# Nanobody mutations at an acidic helix-and-loop site on a DUF3850 domain-containing protein

A surface that mixes acidic and hydrophobic side chains poses a chemical dilemma: a binder must cover the nonpolar groups without leaving the neighboring carboxylates and backbone groups stripped of water and unpaired. The site examined here, formed by helical and loop residues of a DUF3850 domain-containing protein, was of this kind. Every structure and binding outcome described below was predicted by computation, and none was measured.

Target sequence, possibly a single domain of the protein: MFRLWGKIWKDNHLLKDTVICDDSEDTRTHKIFRGLESICYEMDLGNPIWLESTVRHFKKHGKARFYQDNFIEQIDFDYLEIQVIEEDDE

Starting nanobody (VHH) sequence: QVQLQESGGGLVQPGSSLRLSCAASGFDIGKNHMHWVRQAPGKGPEWVSIIYAKKGSTNYATSVKGRFSISRDNPSKTLYLQMNSLRPEDSAVYYCAREEPIGTPIRFPPDLIYRGQGTQVTVSS

Computed backbone of the complex, before any changes:
Amino acid sequence: MFRLWGKIWKDNHLLKDTVICDDSEDTRTHKIFRGLESICYEMDLGNPIWLESTVRHFKKHGKARFYQDNFIEQIDFDYLEIQVIEEDDE
Amino acid sequence: QVQLQESGGGLVQPGSSLRLSCAASGFDIGKNHMHWVRQAPGKGPEWVSIIYAKKGSTNYATSVKGRFSISRDNPSKTLYLQMNSLRPEDSAVYYCAREEPIGTPIRFPPDLIYRGQGTQVTVSS
């Protein structure tokens, strides 16, 4: 079961979070992007833009942070963080 | 095919009101985050407002908050921007825009993919 954890942080406090589960037959990349889109939809956020540093950090650590510079709209928190907390079994 | 067409701009005096419209086709505006952005001559684009897909909550740039109101009518596929208490610094070409779905190529700087040709708003005495 693929599981993606979305968290909103401000002033080192977790404001809210959600977990998206995906058991479909699909690529890891598609599940990550679809999961992020679902998190943003649930949290009333625009879809963040992946900067080169964001992609690099996510590939290395399995989590990414999206700050004001990643959003087209003005945000009132410090960042959205996503983290892969469960991978598919093969 | 996705198309957006802005209208309702014009030449007005300071303190006036205008309502911009954006006719959308080829997609469901109620299931997409929709934006207004504006661009004055010789300046970069400025984000103005968003209406979010889920519940239609809204957000505004600080420079327009309290004066502008974004809304939509999903059956008619139309996005609106009500602009009150207009100032000379609001003069710009206004564009409606749909966010690119996640999974498109990463770009620098962030950009909105689908927008119309824009509508000119000029606020002058």
């Amino acid at each position: 079961m693929f599981r993606l954890w979305g968290k909103i942080w401000k002033d080192n406090h977790l404001l809210k979070d959600t977990v998206i589960c995906d058991d479909s037959e699909d690529t890891r990349t598609h599940k990550i992007f679809r999961g992020l889109e679902s998190i943003c939809y649930e949290m009333d956020l625009g879809n963040p833009i992946w900067l080169e540093s964001t992609v690099r950090h996510f590939k290395k650590h399995g989590k990414a942070r999206f700050y004001q510079d990643n959003f087209i709209e003005q945000i009132d928190f410090d960042y959205l963080e996503i983290q892969v907390i469960e991978e598919d079994d093969e | 095919q996705v198309q957006l067409q802005e209208s309702g701009g014009g030449l007005v005096q300071p303190g006036s009101s205008l309502r911009l419209s954006c006719a959308a086709s080829g997609f469901d505006i109620g299931k997409n985050h929709m934006h207004w952005v504006r661009q004055a001559p010789g300046k970069g684009p400025e984000w103005v407002s968003i209406i979010y897909a889920k519940k239609g909550s809204t957000n505004y740039a600080t420079s327009v908050k309290g004066r502008f109101s974004i809304s939509r009518d999903n059956p008619s596929k139309t996005l609106y921007l009500q602009m009150n208490s207009l100032r000379p610094e609001d003069s710009a070409v206004y564009y409606c825009a749909r966010e690119e779905p996640i999974g498109t190529p990463i770009r620098f700087p962030p950009d909105l993919i689908y927008r119309g040709q824009g509508t000119q708003v000029t606020v002058s005495s």

Each variant was made from, and compared with, the baseline, meaning the best design up to that point. Mutations always refer to the binder, and numbering is sequential along each chain, with no antibody scheme applied. The starting design could not be placed on the target with confidence.

## I50K/I106W

All told, the I50K/I106W variant was predicted to bind more weakly. It introduced a charge into CDR2 and a bulky ring into CDR3. Neither design had a reliable pose, and the effects of the two mutations could not be separated.

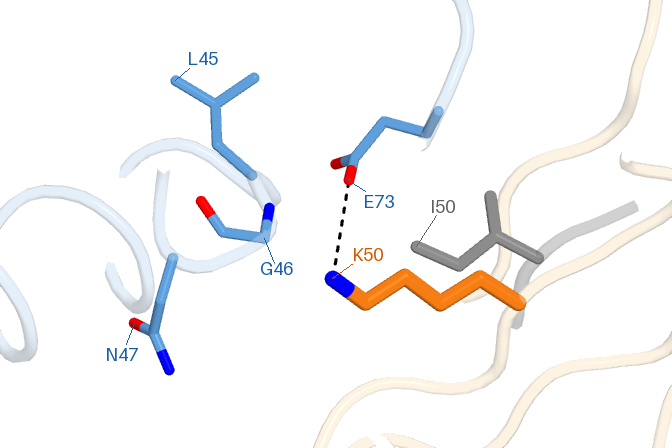
I50K is shown with target L45, G46, N47 and E73, with the old side chain gray, the new one orange and target residues blue. The close-ups each come from a single predicted structure, whose polar contacts are dashed; the text follows the consensus of the predictions, so the two can differ.

## Y52E/L112V

Y52E/L112V made predicted binding weaker. An aromatic ring in CDR2 gave way to a carboxylate, and a CDR3 leucine was shortened. Added negative charge might suit an acidic site poorly, but no dependable contacts were available to implicate either mutation.

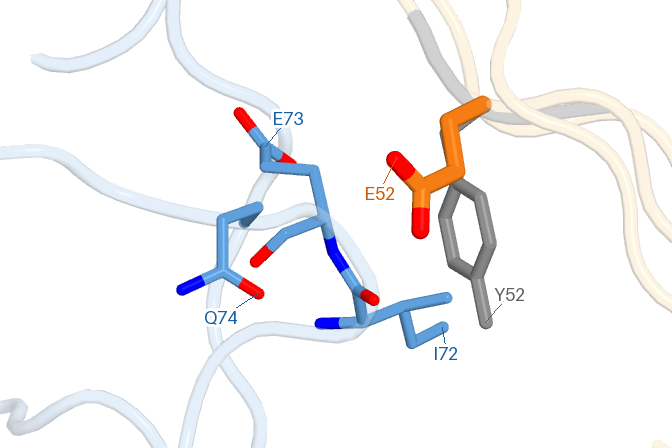
Y52E is shown with target I72, E73 and Q74, with the old binder laid onto the new pose.

## R107N

In the R107N variant, computed recognition of the target was poorer. The mutation replaced a long, positively charged CDR3 side chain with a short, neutral amide. Placement remained uncertain, so the loss had no structural explanation.

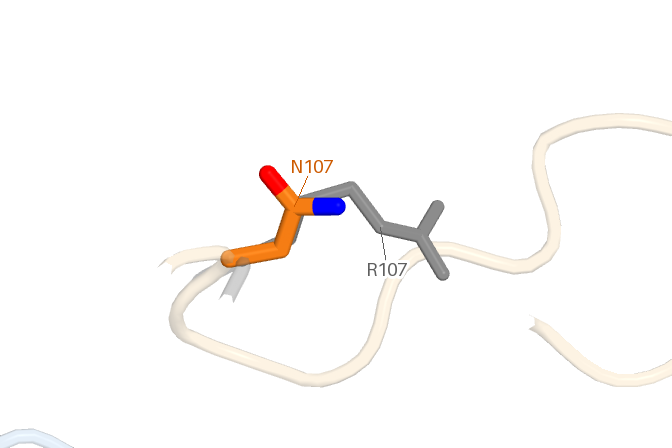
R107N is shown with no target residue close enough to be drawn.

## Y52F

Y52F yielded a binder expected to grip the target less firmly than the baseline. Phenylalanine kept the ring at this CDR2 position and lacked only the hydroxyl. This suggested a role for that group, although neither model reliably identified a partner for it.

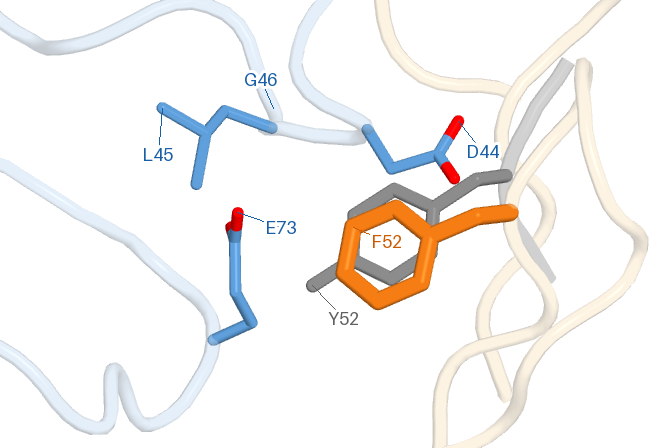
Y52F is shown with target D44, L45, G46 and E73.

## I50Y/P101T

Overall, the I50Y/P101T variant was modelled as binding more weakly. It enlarged a CDR2 side chain and removed the backbone restraint of a CDR3 proline. Either change could have been responsible, and the unsettled pose did not distinguish them.

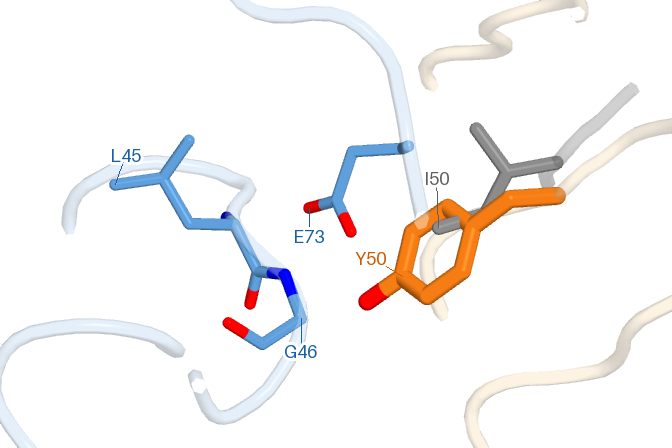
I50Y is shown with target L45, G46 and E73.

## H33D

H33D weakened predicted binding. Replacing the CDR1 imidazole with a short carboxylate may have been electrostatically unfavorable against an acidic target, though there was no trustworthy pose to support that inference.

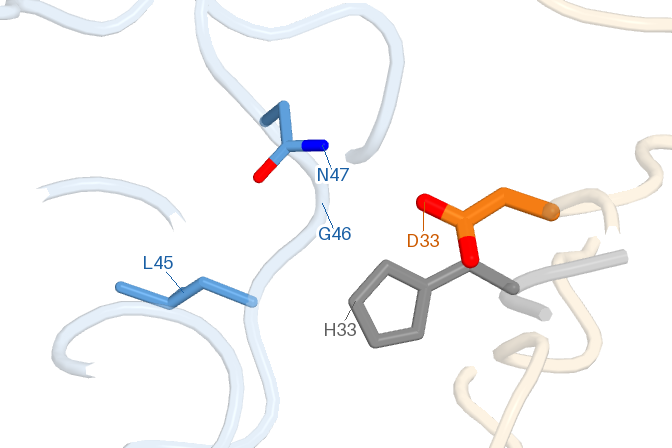
H33D is shown with target L45, G46 and N47.

## Y52L

In the Y52L variant, recognition was predicted to be poorer. The binding mode stayed unresolved, but the result suggested that hydrophobicity alone could not stand in for the CDR2 tyrosine.

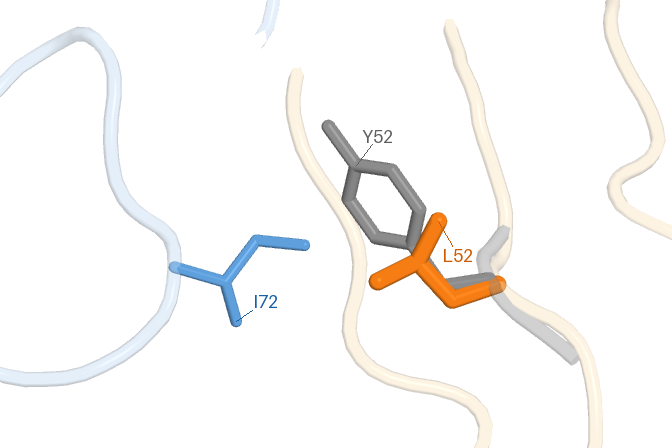
Y52L is shown with target I72, with the old binder laid onto the new pose.

## I102T

I102T gave a binder computed to hold the target about as firmly as the baseline, and it was not carried forward. Threonine kept the branched shape of this CDR3 residue while making it smaller and more polar. The models were too uncertain to explain the tolerance.

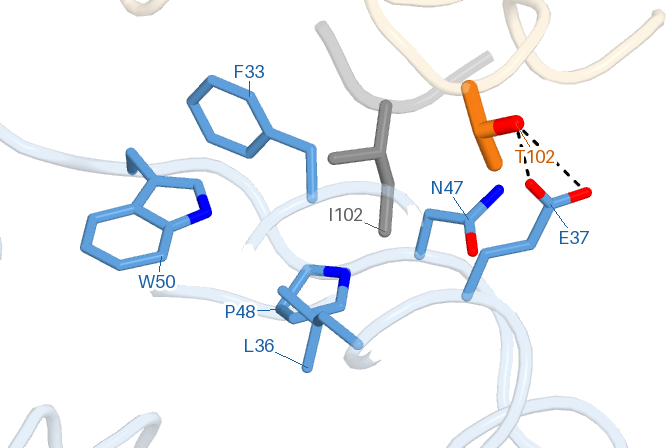
I102T is shown with target F33, L36, E37, N47, P48 and W50.

## Y52M

On balance, the Y52M variant was predicted to bind more weakly, again without a defined pose. Methionine offered CDR2 more flexibility than leucine had, but it likewise lacked the flat ring and hydroxyl of tyrosine.

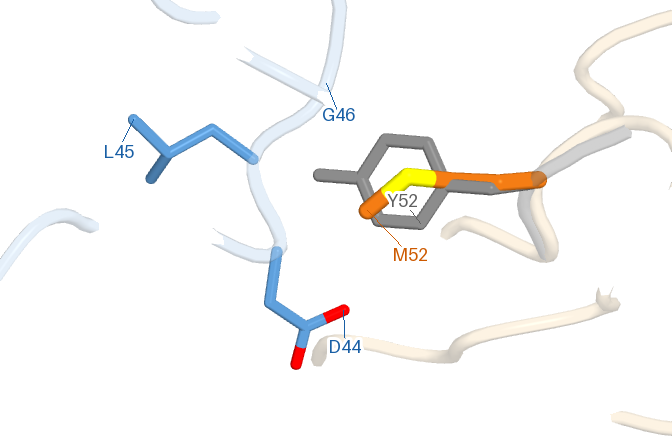
Y52M is shown with target D44, L45 and G46, with the old binder laid onto the new pose.

## I50F

I50F made modelled binding weaker. Because this CDR2 residue remained hydrophobic, the size or shape of the ring was a plausible cause. Its contacts could not be assigned with confidence.

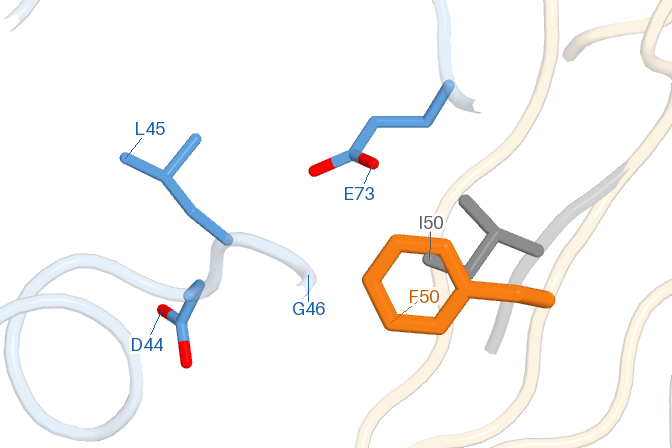
I50F is shown with target D44, L45, G46 and E73.

## Y52N

In the Y52N variant, predicted recognition was poorer, and the starting design remained the baseline. A short hydrogen-bonding side chain was apparently no substitute for the CDR2 tyrosine either, though the binder's orientation was still in doubt.

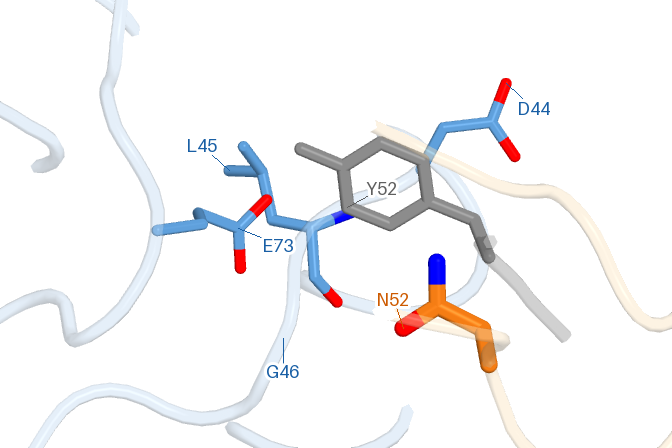
Y52N is shown with target D44, L45, G46 and E73.

## K55R

K55R yielded a binder predicted to grip the target far more firmly, and it became the baseline. Whereas the lysine design had no reliable placement, the arginine design adopted a defined pose. R55, in CDR2, formed salt bridges with target E42 and D44, lay against that same aspartate, and donated a hydrogen bond to the backbone of target E42.

Both side chains are positive, so charge alone could not explain the difference. The broad, planar guanidinium of arginine carries several hydrogen-bond donors, which probably let it engage two carboxylates and a backbone carbonyl more effectively than the single amine of lysine could.

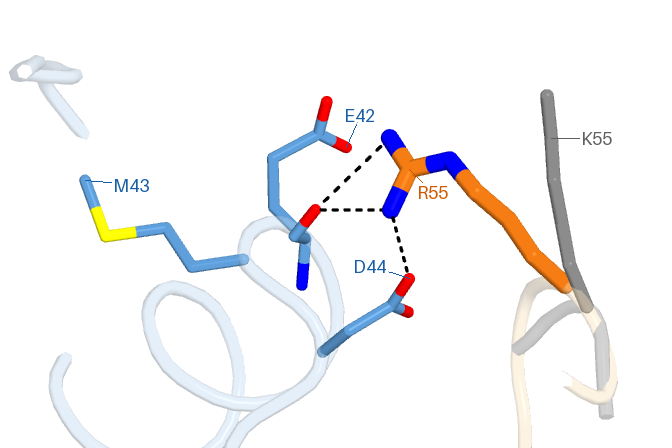
K55R is shown with target E42, M43 and D44.

## R55G/L112S

All told, the R55G/L112S variant was computed to bind far more weakly. Glycine made no persistent contact, forfeiting all of the arginine's interactions with target E42 and D44, although binder K54 picked up a hydrogen bond to the target E42 backbone. In CDR3, L112 had rested on target I72, whereas S112 met target I49. Loss of the arginine was the likelier main cause, given the K55R result, but the paired mutations did not isolate it.

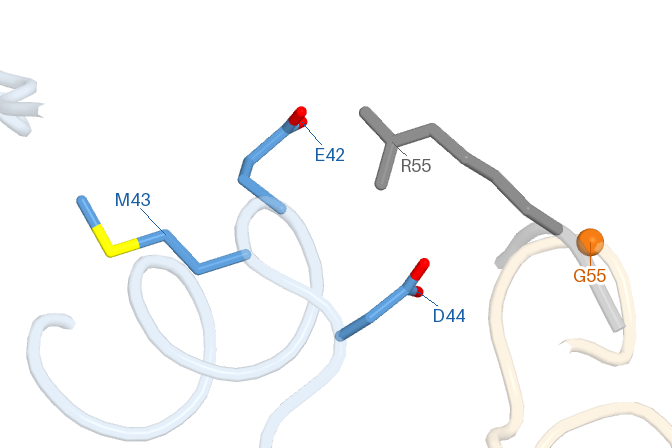
R55G is shown with target E42, M43 and D44.

## H33D/I102M

H33D/I102M made predicted binding weaker. Binder H33 had hydrogen-bonded to the backbone of target L45 and packed against target L45 and G46, whereas aspartate only grazed them. Binder M102 retained the isoleucine's packing against target F33, L36, E37 and N47, but its backbone no longer hydrogen-bonded to target E37.

A new hydrogen bond from binder Y52 to the target D44 backbone evidently did not compensate. H33D had also been unfavorable alone in the starting design, but here both positions lost a hydrogen bond and either could have contributed.

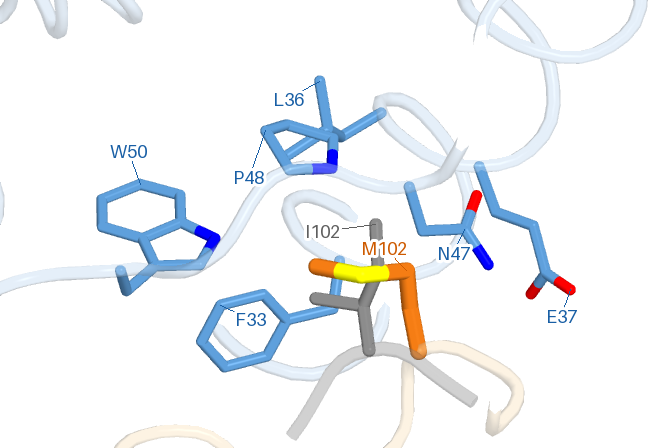
I102M is shown with target F33, L36, E37, N47, P48 and W50.

## I106T

In the I106T variant, modelled recognition was essentially intact, and the baseline was kept. The CDR3 isoleucine had packed against target I49 and W50, which the smaller threonine scarcely reached. That hydrophobic contact therefore appeared to contribute little, illustrating that a residue can touch the target without being important to the interface.

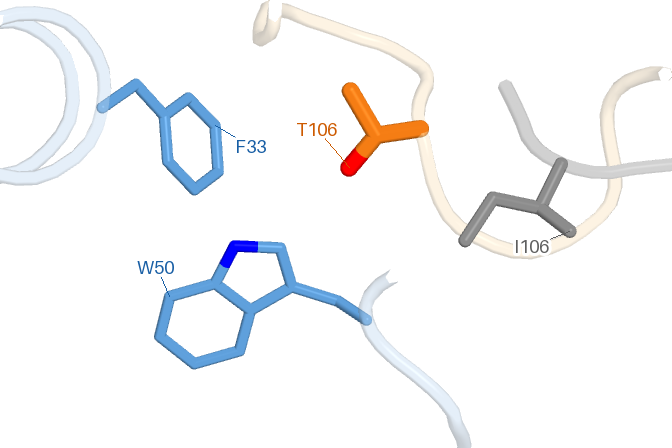
I106T is shown with target F33 and W50, with the old binder laid onto the new pose.

## G103F

G103F produced a binder expected to hold the target less firmly than the baseline. The CDR3 glycine had only brushed target F33, while phenylalanine packed against target H30 and F33. The added contacts did not explain the decline. One possibility was that the loop needed the backbone freedom or small size of glycine.

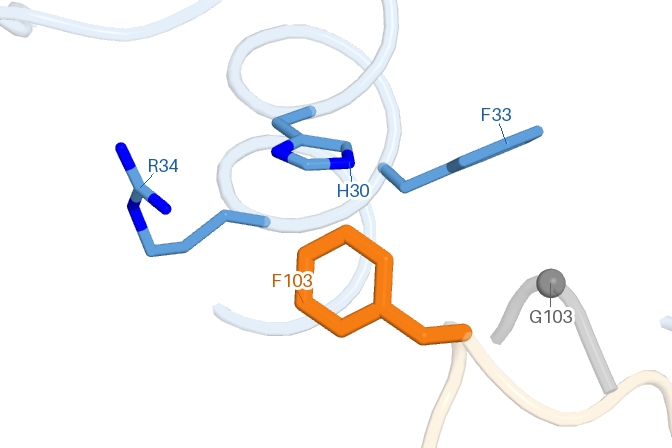
G103F is shown with target H30, F33 and R34.

## I50L/D111L

Taken as a whole, the I50L/D111L variant was predicted to bind more strongly, and both mutations joined K55R in the baseline. In CDR2, L50 lay against target E73, as isoleucine had. In CDR3, D111 had made no lasting contact, whereas L111 packed against target I72.

The surrounding interface also shifted. Binder N59 gained contact with target E73, and binder P110 with target I72. Meanwhile, binder H35 and L112 lost contact with target I72, and binder W47 with target Q74. Exchanging a carboxylate for leucine plausibly suited a hydrophobic target residue with an acidic neighbor, but neither mutation was examined alone, so the gain belonged to the pair.

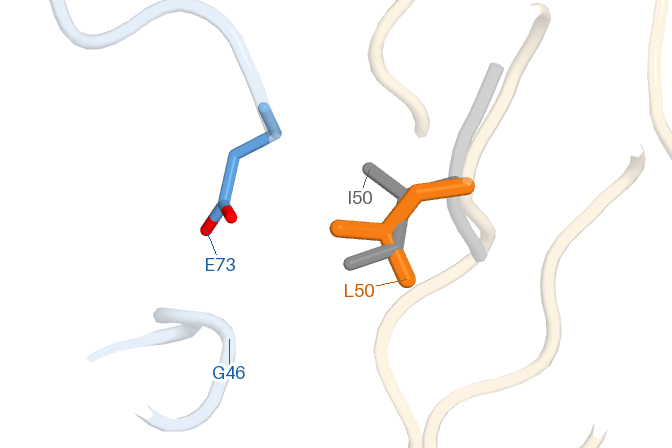
I50L is shown with target G46 and E73.

## Y52K

Y52K made computed binding far weaker, and the binder could no longer be placed reliably. In the baseline, this CDR2 tyrosine had packed against target D44, L45 and E73 and hydrogen-bonded to the last of these. A positive charge was thus no replacement, even between two acidic residues. A need for both a rigid ring and a hydroxyl at its tip would fit every substitution tried here, including phenylalanine.

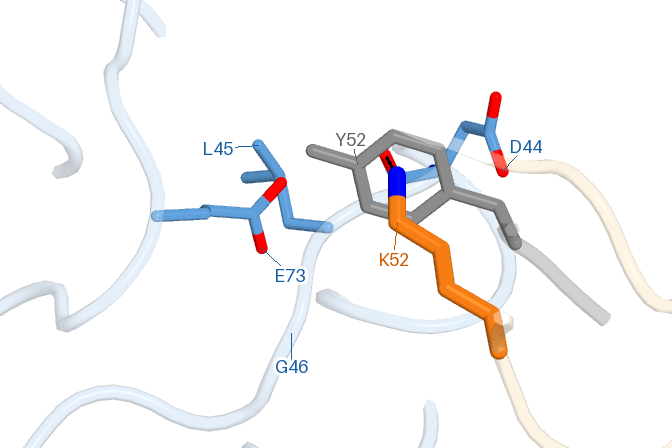
Y52K is shown with target D44, L45, G46 and E73.

## H33N

In the H33N variant, predicted recognition was better, and the mutation was carried forward. Histidine and asparagine at this CDR1 position both hydrogen-bonded to the backbone of target L45. Elsewhere, binder E99 came close to target E73, a like-charge pairing that would ordinarily be unfavorable, so the contacts did not account for the gain.

The contrast with aspartate offered a clue. Asparagine is similar in size but, like histidine, can donate a hydrogen bond and carries no negative charge. It may have preserved the backbone interaction in a more compact form.

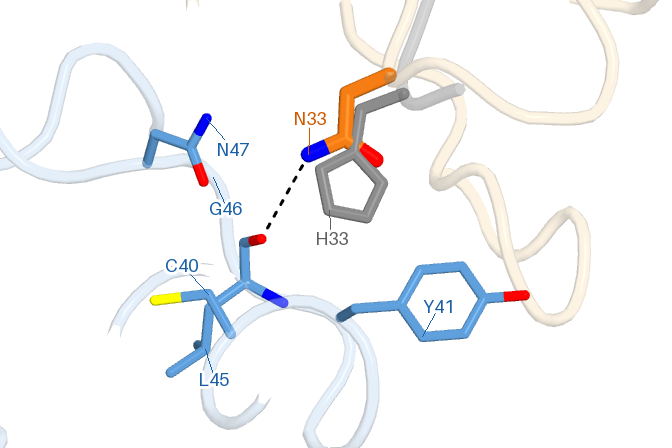
H33N is shown with target C40, Y41, L45, G46 and N47.

## H33N/I50L/K55R/D111L

The best design overall combined H33N, I50L, K55R and D111L. It was predicted to bind far better than the starting design, and its interface was modelled with confidence.

Final sequence: QVQLQESGGGLVQPGSSLRLSCAASGFDIGKNNMHWVRQAPGKGPEWVSLIYAKRGSTNYATSVKGRFSISRDNPSKTLYLQMNSLRPEDSAVYYCAREEPIGTPIRFPPLLIYRGQGTQVTVSS

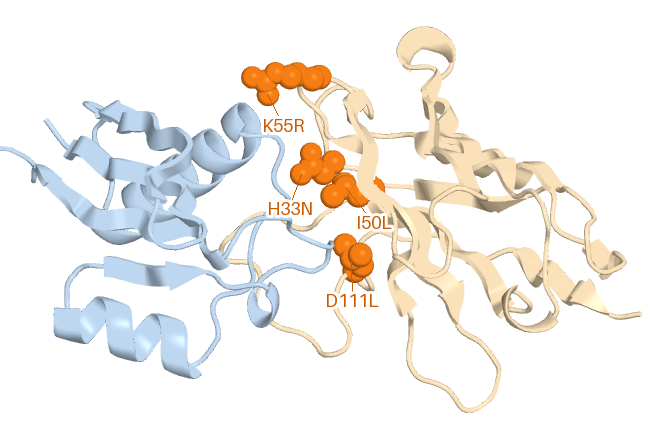
The whole final complex is shown with the target pale blue, the binder pale orange and the side chains that differ from the start as orange spheres.

## What the predictions favored

At the acidic patch formed by target E42 and D44, the predictions favored arginine at binder position 55, with tyrosine at position 52 spanning target D44, L45 and E73. These were the clearest preferences. In the final model, neighboring residues supported them: binder A53 and K54 lay against target Y41, binder K54 formed a salt bridge with target E42, and binder S57 hydrogen-bonded to target D44.

Along the target loop from L45 to N47, hydrogen bonds were prominent. A small, neutral amide was preferred at binder position 33, and binder E99 and the backbone of E100 engaged target N47. Around target I72 and E73, leucines at binder positions 50 and 111 were favored as a pair, alongside packing from binder P110, N59 and framework W47. Binder I102 covered target F33, L36 and E37 on the helix, although its tolerance of threonine in the starting design left the need for isoleucine uncertain. Binder position 106 also accepted threonine.

The predictions argued against replacing binder Y52 or R55, introducing aspartate at position 33, or placing phenylalanine at position 50 or 103. R107N was also disfavored, for reasons that remained unclear. Neither positive charge nor extra contact was sufficient in itself: the favored side chains appeared to match the target in shape and hydrogen-bond geometry as well.